The target was an ArsR family transcriptional regulator from Thiomonas.

Target sequence: MHHELPFSSGADRRARATGKLRSTDEDDVAAVFEAAAELFAALSSPMRLSIVCHLREQDMNVQQIANRIGSSQPNTSLHLRQLHQIGIVDRSRSGQSVTYRIRNTFVADLCKIVCPGH

Starting antibody Fv, with VH and VL each numbered sequentially: VH: QVQLVQSGAEVKKPGASVKVSCKGSGYKFKRHYMHWVRQAPGQRLEWIGEIFPIFELARYNQKFKGRVTLTVDISASTAYMELSSLRSEDTAVYYCARFVYKLKTIDIWGQGTLVTVSS VL: DVVMTQSPLSLPVTPGEPASISCRSSQSLLNSNGNNLLNWYLQKPGQSPQLLIYGASNRFSGVPDRFSGSGSGTDFTLKISRVEAEDVGVYYCMQSLFYPFTFGQGTKVEIK

Folding the sequences together gives this model.
């Protein structure tokens, strides 16, 4: 249950909270913690972690990813869209083919720890 | 003094891509979201997306259907917005803008970059 | 998307007189902490937008005290107690609670 963190329309209602104080320079730690929490939430899916680990090895299209992770193309596309929306993966077109790759250097470094099957 | 300085105006043909740069100075660049907003002639301001430099964590307005990519180069204190598959309705002034967590909004804007898309 | 609606869209004013701009959102902008994430910007002719008011009622640093914001939930107001010539431009409300962030249509304030 807690492995499913969908990016639903409900997330829009919880995007930001604010305090009463104004500041231009302070509380950098709070901003960093909020951003880190969002990144970790996006990676809190075994399916999305598996996608990320396979993309660390090579760039792939959706069918290649689906085959590697043992999932359907529609489900794989859903997860790739979620990863793309937050900047973990990038995509490029060559004609009608779309190839995904890891764009996020923080996540690429995390993969060196999390993806030990190498 | 906080400054956001953007790259110069661009003229593009439909179907091309454009990449606008935004160099931040006078603040801790990597610890603030950078936002992107555009304004077509005579139209309201339109939010494009945001990126948090340390984690390269991005979020996009779905209106752009995946045509936008936001990136950063922390060592150069520079953010980039790339918009692909350009259409005439993408003609606009594109702004980068600093988001301040304590204010929960944008406080400082770049000078704007005019992108004109015409055949 | 949250729809932001401003009125009036055009506001000719006499210098020294007050001005008032309304902004209405299609959803409540009150967050879980009791703060309204409604912001006001001024875009002077040929310039980038500048922040006036954040959190519905908080004046940004350096903004003259003739500017004030009020309201809660879905209805918000920006007031200028005594309009000056430098106050001309287009005023936008913007909500920063829901993605995507959205702006009002703008209210063009000009001296008559």
């Amino acid at each position: 249950m807690h492995h499913e963190l969908p990016f639903s329309s409900g997330a829009d209602r919880r995007a930001r909270a604010t305090g009463k104080l104004r500041s231009t320079d302070e509380d950098d730690v709070a901003a960093v913690f909020e951003a880190a929490a969002e990144l970790f939430a996006a990676l809190s899916s075994p399916m999305r972690l598996s996608i990320v680990c396979h993309l660390r090895e090579q760039d792939m299209n959706v069918q290649q990813i689906a085959n590697r992770i043992g999932s359907s193309q529609p489900n794989t596309s859903l997860h790739l869209r979620q990863l793309h929306q937050i900047g973990i993966v990038d995509r490029s077109r060559s004609g009608q083919s779309v190839t995904y790759r890891i764009r996020n250097t923080f996540v690429a470094d995390l993969c060196k720890i999390v993806c030990p099957g190498h | 003094q906080v400054q956001l300085v953007q790259s110069g105006a661009e003229v593009k043909k439909p179907g091309a891509s454009v990449k606008v740069s935004c160099k931040g100075s006078g603040y801790k660049f990597k610890r603030h979201y950078m936002h992107w907003v555009r304004q077509a002639p005579g139209q309201r301001l339109e939010w494009i997306g945001e990126i948090f430099p340390i984690f390269e964590l991005a979020r996009y307005n779905q209106k752009f259907k995946g045509r936008v990519t936001l990136t950063v180069d922390i060592s150069a204190s520079t953010a980039y917005m790339e918009l692909s598959s350009l259409r005439s309705e993408d003609t606009a002034v594109y702004y980068c803008a600093r988001f301040v967590y304590k204010l929960k909004t944008i406080d400082i804007w770049g000078q704007g970059t005019l992108v004109t898309v015409s055949s | 998307d949250v729809v932001m609606t401003q009125s009036p869209l055009s506001l000719p004013v006499t210098p020294g007189e007050p001005a008032s701009i309304s902004c209405r959102s299609s959803q409540s902008l009150l967050n879980s902490n009791g703060n309204n994430l409604l912001n006001w910007y001024l875009q002077k002719p040929g310039q980038s937008p500048q922040l006036l008011i954040y959190g519905a009622s908080n004046r940004f640093s350096g903004v003259p005290d003739r500017f004030s914001g009020s309201g809660s939930g879905t209805d918000f107001t920006l007031k200028i107690s005594r309009v000056e010539a430098e106050d001309v431009g287009v005023y936008y409300c913007m909500q920063s609670l829901f993605y995507p962030f959205t702006f009002g249509q703008g209210t063009k304030v000009e001296i008559k």

All structures and effects described here came from comparing computed models of the complex, and none was measured.

The first mutant changed H to K at VH position 32, in CDR-H1, where the histidine had only grazed target D28. The result was predicted to be a tighter binder than the starting design, and it became the reference. The lysine formed salt bridges with target D27 and D28. As the pose shifted, VH K102 gained contacts with target D27 and A30, while VH K28 lost its bridge to D28. A long, positive side chain probably suited this acidic patch better than a shorter, mostly neutral histidine.

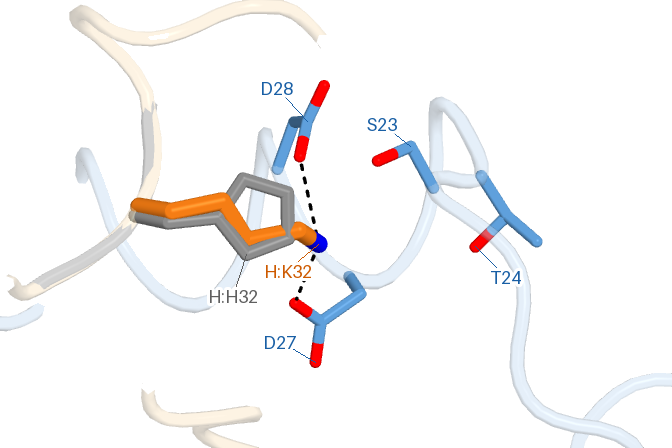
H to K at VH position 32, with the old binder overlaid on the new pose, the old side chain gray, the new one orange, and target S23, T24, D27 and D28 blue. Throughout, dashed lines are the polar contacts of just the one model drawn; the text counts only contacts that most of the models share.

The next mutant combined Y to P at VH position 33 with E to D at VH position 56, in CDR-H2. The tyrosine had lightly touched target A31, E34, A35 and E38, and the glutamate had hydrogen bonded to the backbone and side chain of target T105. The pair was expected to weaken the complex greatly and was dropped. The binder could not be placed with confidence, so no contacts explained the loss. Proline may have distorted the backbone, but its share could not be separated from the aspartate's.

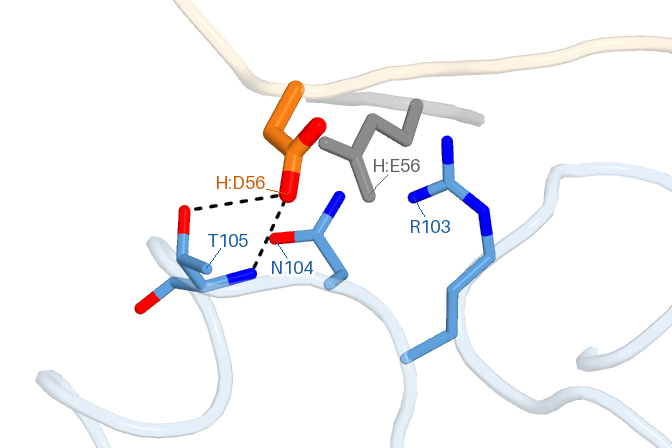
E to D at VH position 56, with target R103, N104 and T105.

R to L at VH position 31 came together with A to V at VH position 58. The arginine had rested against target D28, and the alanine had shared a backbone hydrogen bond with target I86. Predicted affinity increased, and this mutant became the reference. Both contacts survived, the valine added packing against I86, and VH K32 gained hydrogen bonds to target T24 in the shifted pose. The extra nonpolar contact may have helped, although neither substitution was tested alone.

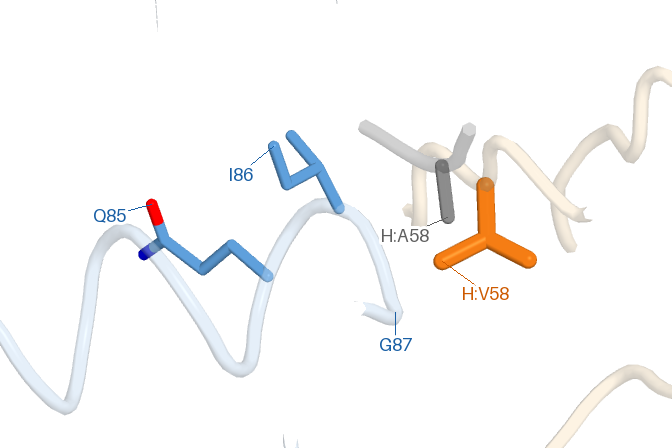
A to V at VH position 58, with target Q85, I86 and G87.

E to D at VH position 56 was then evaluated by itself. In this reference, the glutamate lay against target N104 and T105 and hydrogen bonded to T105. The resulting binder was modelled as looser and was not kept. The aspartate formed a salt bridge with target R103 and backbone hydrogen bonds to R103 and N104, but the T105 bonds were gone. Because the charge was unchanged, the likely problem was reach: aspartate is one methylene group shorter.

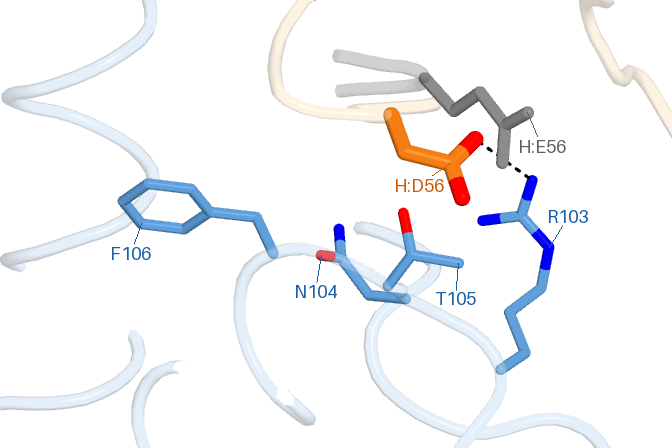
E to D at VH position 56, with target R103, N104, T105 and F106.

Another mutant paired F to I at VH position 52 with E to Y at VH position 56. The phenylalanine had covered target A31, V32 and A35 on a helix, while the glutamate held target T105. These substitutions were expected to weaken the complex, so the reference stood. The isoleucine no longer reached V32, and the tyrosine lay against target N104 and T105 without hydrogen bonding to them. Either loss could have contributed.

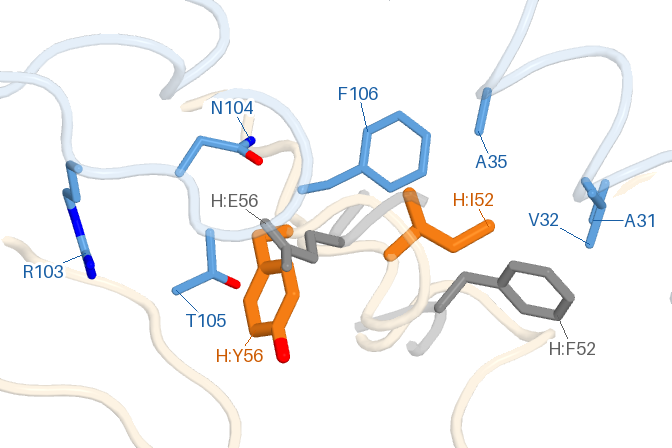
F to I at VH position 52 and E to Y at VH position 56, with target A31, V32, A35 and R103 through F106.

K to R at VH position 28 was combined with E to N at VH position 56. The lysine had formed a salt bridge with target D25, and the glutamate had its bonds to target T105. Computed affinity fell below that of the reference. The arginine bridged both target D25 and D28, whereas the asparagine made only a backbone hydrogen bond to target R103. The added salt bridge apparently did not make up for losses at T105 and elsewhere in the shifted pose.

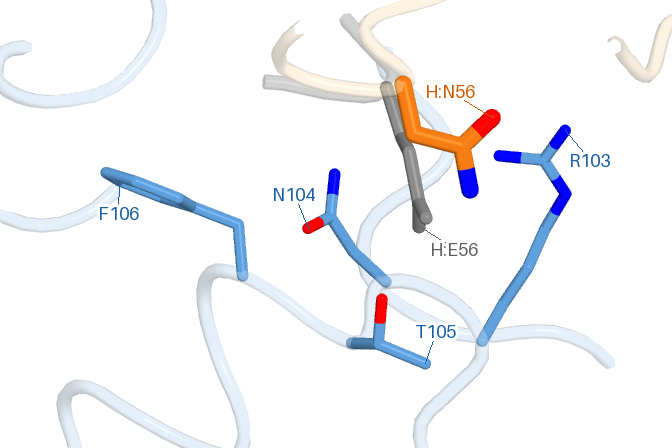
E to N at VH position 56, with target R103, N104, T105 and F106.

F to Y at VL position 98 altered a CDR-L3 residue that had no consistent contact with the target. This mutant was predicted to bind about as tightly as the reference, which was retained. The pose moved, but the tyrosine found no lasting partner either, suggesting that its added hydroxyl had little to act on.

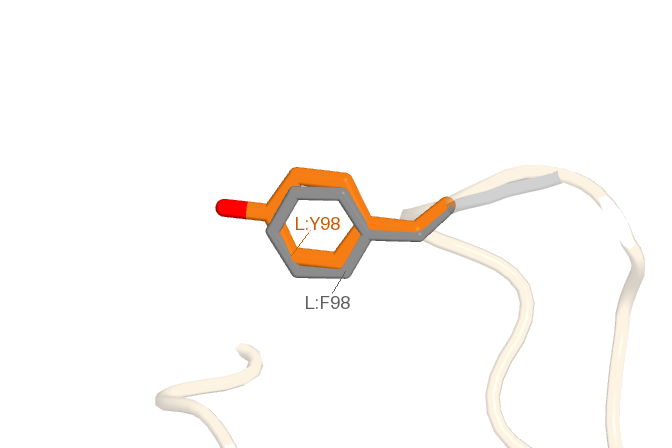
F to Y at VL position 98, with the old binder overlaid on the new pose and no target residue near enough to draw.

Two tyrosines were introduced next, L to Y at VH position 31 and E to Y at VH position 56. The leucine had leaned on target D28, and the glutamate had engaged target N104 and T105. The combination was expected to give a weaker complex and was set aside. VH Y31 touched target V32 as well as D28, but VH Y56 made only a backbone hydrogen bond to N104. The missing T105 bonds were again a plausible cause, leaving the value of VH Y31 unresolved.

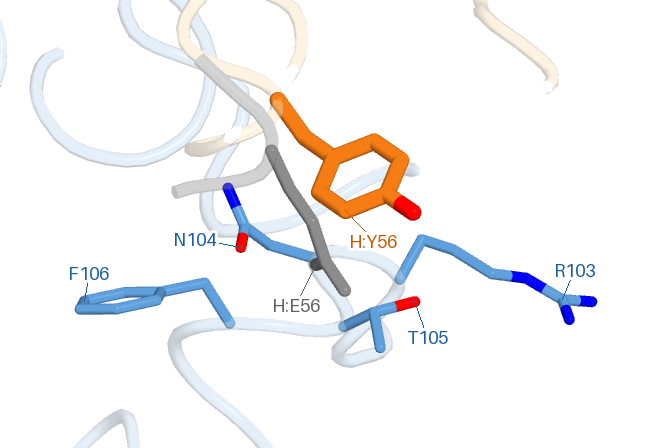
E to Y at VH position 56, with target R103, N104, T105 and F106.

L to M at VL position 37, in CDR-L1, replaced a leucine with no stable target contact. Predicted affinity roughly matched that of the reference, and the substitution was not carried forward. The methionine also made no persistent contact, so exchanging these nonpolar side chains probably mattered little to the interface.

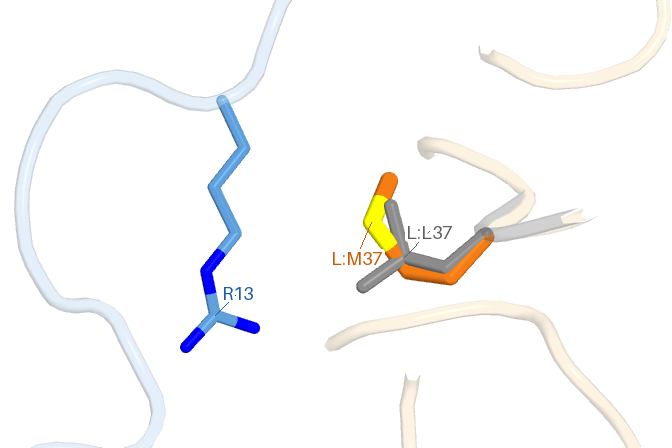
L to M at VL position 37, with target R13 and the old binder overlaid on the new pose.

K to T at VH position 32 replaced the lysine that bridged target D27 and D28 and hydrogen bonded to target T24. The mutant was computed to be a looser binder, and the lysine stayed. Threonine made no reliable contact, and VH Y33, V100 and K102 each lost some packing, although VH K28 regained its bridge to D28. Together with the earlier histidine, this suggested that the position needed length and positive charge.

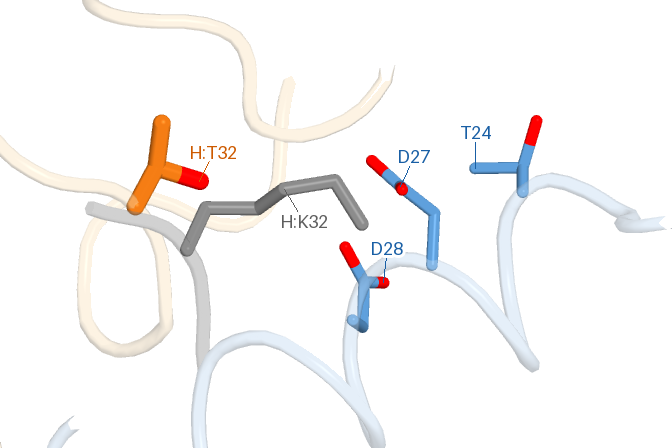
K to T at VH position 32, with target T24, D27 and D28.

S to K at VL position 32 changed a CDR-L1 serine that did not regularly meet the target. It was expected to leave the strength of the complex about the same, and it was not adopted. This lysine found no steady partner. VH K32 lost its hydrogen bonds to target T24 as the pose shifted, with no evident cost, which suggested that they mattered less than its salt bridges.

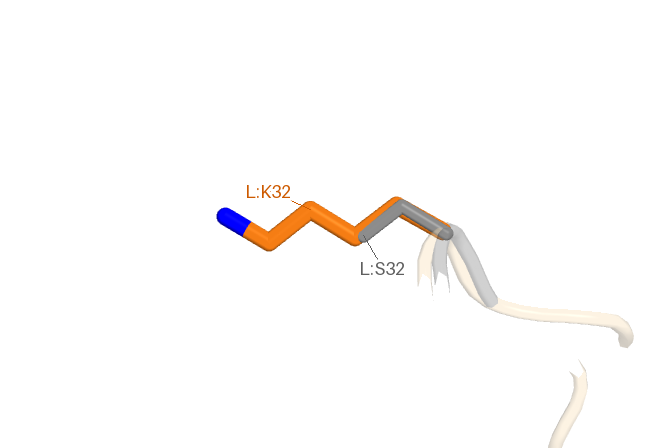
S to K at VL position 32, with the old binder overlaid on the new pose and no target residue near enough to draw.

L to D at VL position 97 was tried with F to Q at VL position 98. Neither original residue had a sustained target contact in the reference. Modelled affinity was about level, and the reference remained. Neither new residue engaged the target consistently, which probably explained why such a marked change in polarity was tolerated.

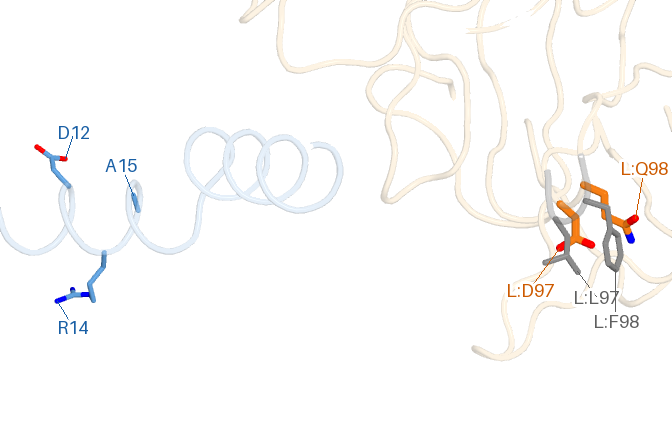
L to D at VL position 97 and F to Q at VL position 98, with target D12, R14 and A15.

I to L at VH position 54 was evaluated with K to L at VH position 102, in CDR-H3. The isoleucine had brushed target F106. The lysine had lain along target E26, D27 and A30, with a salt bridge to E26 and a backbone hydrogen bond to D27. The resulting binder was predicted to be tighter and became the reference. VH L54 only skimmed target V32. VH L102 gave up the salt bridge but kept the other contacts, adding packing against target L21 and a backbone hydrogen bond with target G19. A better fit to this target loop seemed the likelier explanation, but the two substitutions were never separated.

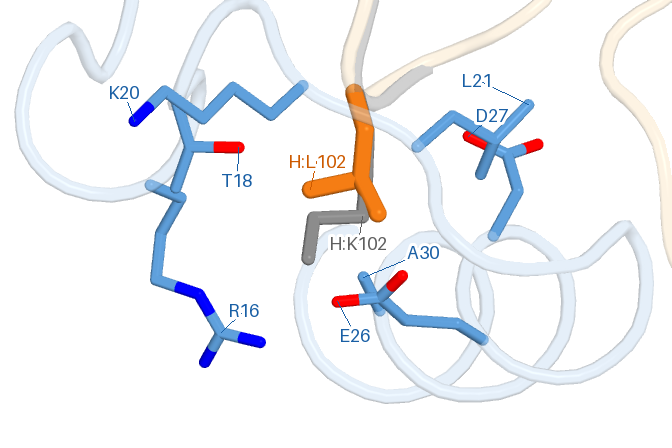
K to L at VH position 102, with target R16, T18, K20, L21, E26, D27 and A30.

L to Y at VH position 57 was paired with N to D at VL position 33. The leucine had nestled among target A35, E38, L39 and I86, and the asparagine had hydrogen bonded to the backbone of target A15 and A17. The pair was expected to weaken the complex and was not kept. The tyrosine lost contact with A35, and the aspartate only grazed target R16 and A17. The ring may have fitted poorly, and aspartate lacks the amide that donates hydrogen bonds to backbone carbonyls, so either could have been responsible.

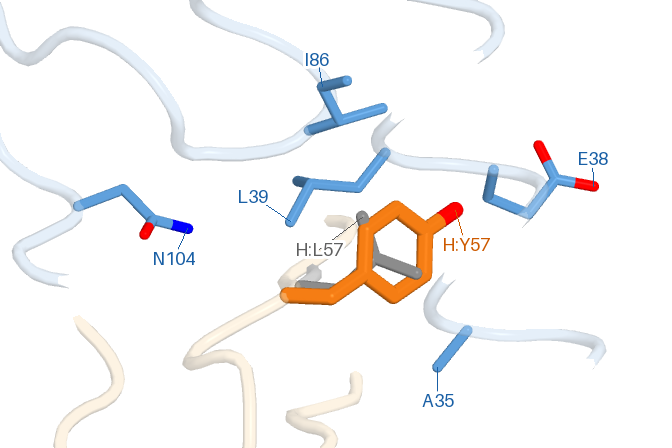
L to Y at VH position 57, with target A35, E38, L39, I86 and N104.

The best design overall carried five VH substitutions: R to L at position 31, H to K at 32, I to L at 54, A to V at 58 and K to L at 102. It was predicted to bind far better than the starting design, with moderate confidence in the modelled interface.

Final sequence: VH: QVQLVQSGAEVKKPGASVKVSCKGSGYKFKLKYMHWVRQAPGQRLEWIGEIFPLFELVRYNQKFKGRVTLTVDISASTAYMELSSLRSEDTAVYYCARFVYLLKTIDIWGQGTLVTVSS VL: DVVMTQSPLSLPVTPGEPASISCRSSQSLLNSNGNNLLNWYLQKPGQSPQLLIYGASNRFSGVPDRFSGSGSGTDFTLKISRVEAEDVGVYYCMQSLFYPFTFGQGTKVEIK

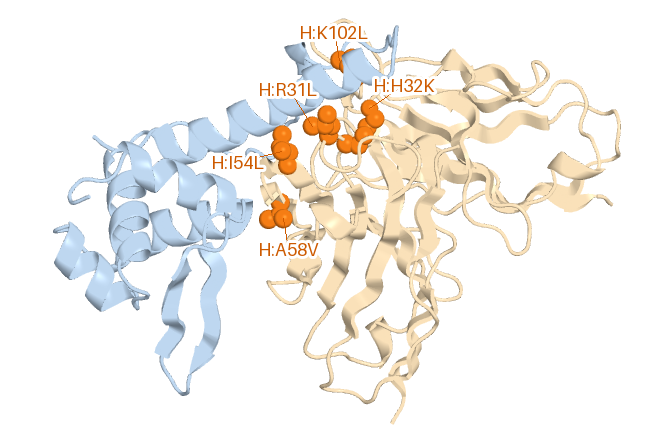
The whole final complex, with the target pale blue, the binder pale orange and the side chains that differ from the start as orange spheres.

The predictions most clearly favored a long, positive side chain at VH position 32, facing target D27 and D28, and a glutamate at VH position 56, able to hydrogen bond to target T105. In the favored model, hydrophobic VH F52, F55 and L57 covered the target helix from A31 to L39, with VH Y101 alongside and VH R59 pairing with target E38, although VH F55, R59 and Y101 were never varied. Nonpolar residues at VH position 58, against target I86, and VH position 102, against target L21, were also favored, each as part of a double substitution. The amides of VL N31, N33 and N35 bonded to the target backbone between R14 and T18.

The predictions argued against shortening VH K32 or replacing VH E56, even with aspartate. Less certainly, because they came in pairs, they disfavored proline at VH position 33, isoleucine at VH position 52, tyrosine at VH position 57 and aspartate at VL position 33. Changing VL residues that lacked a steady target contact at the time brought no predicted gain.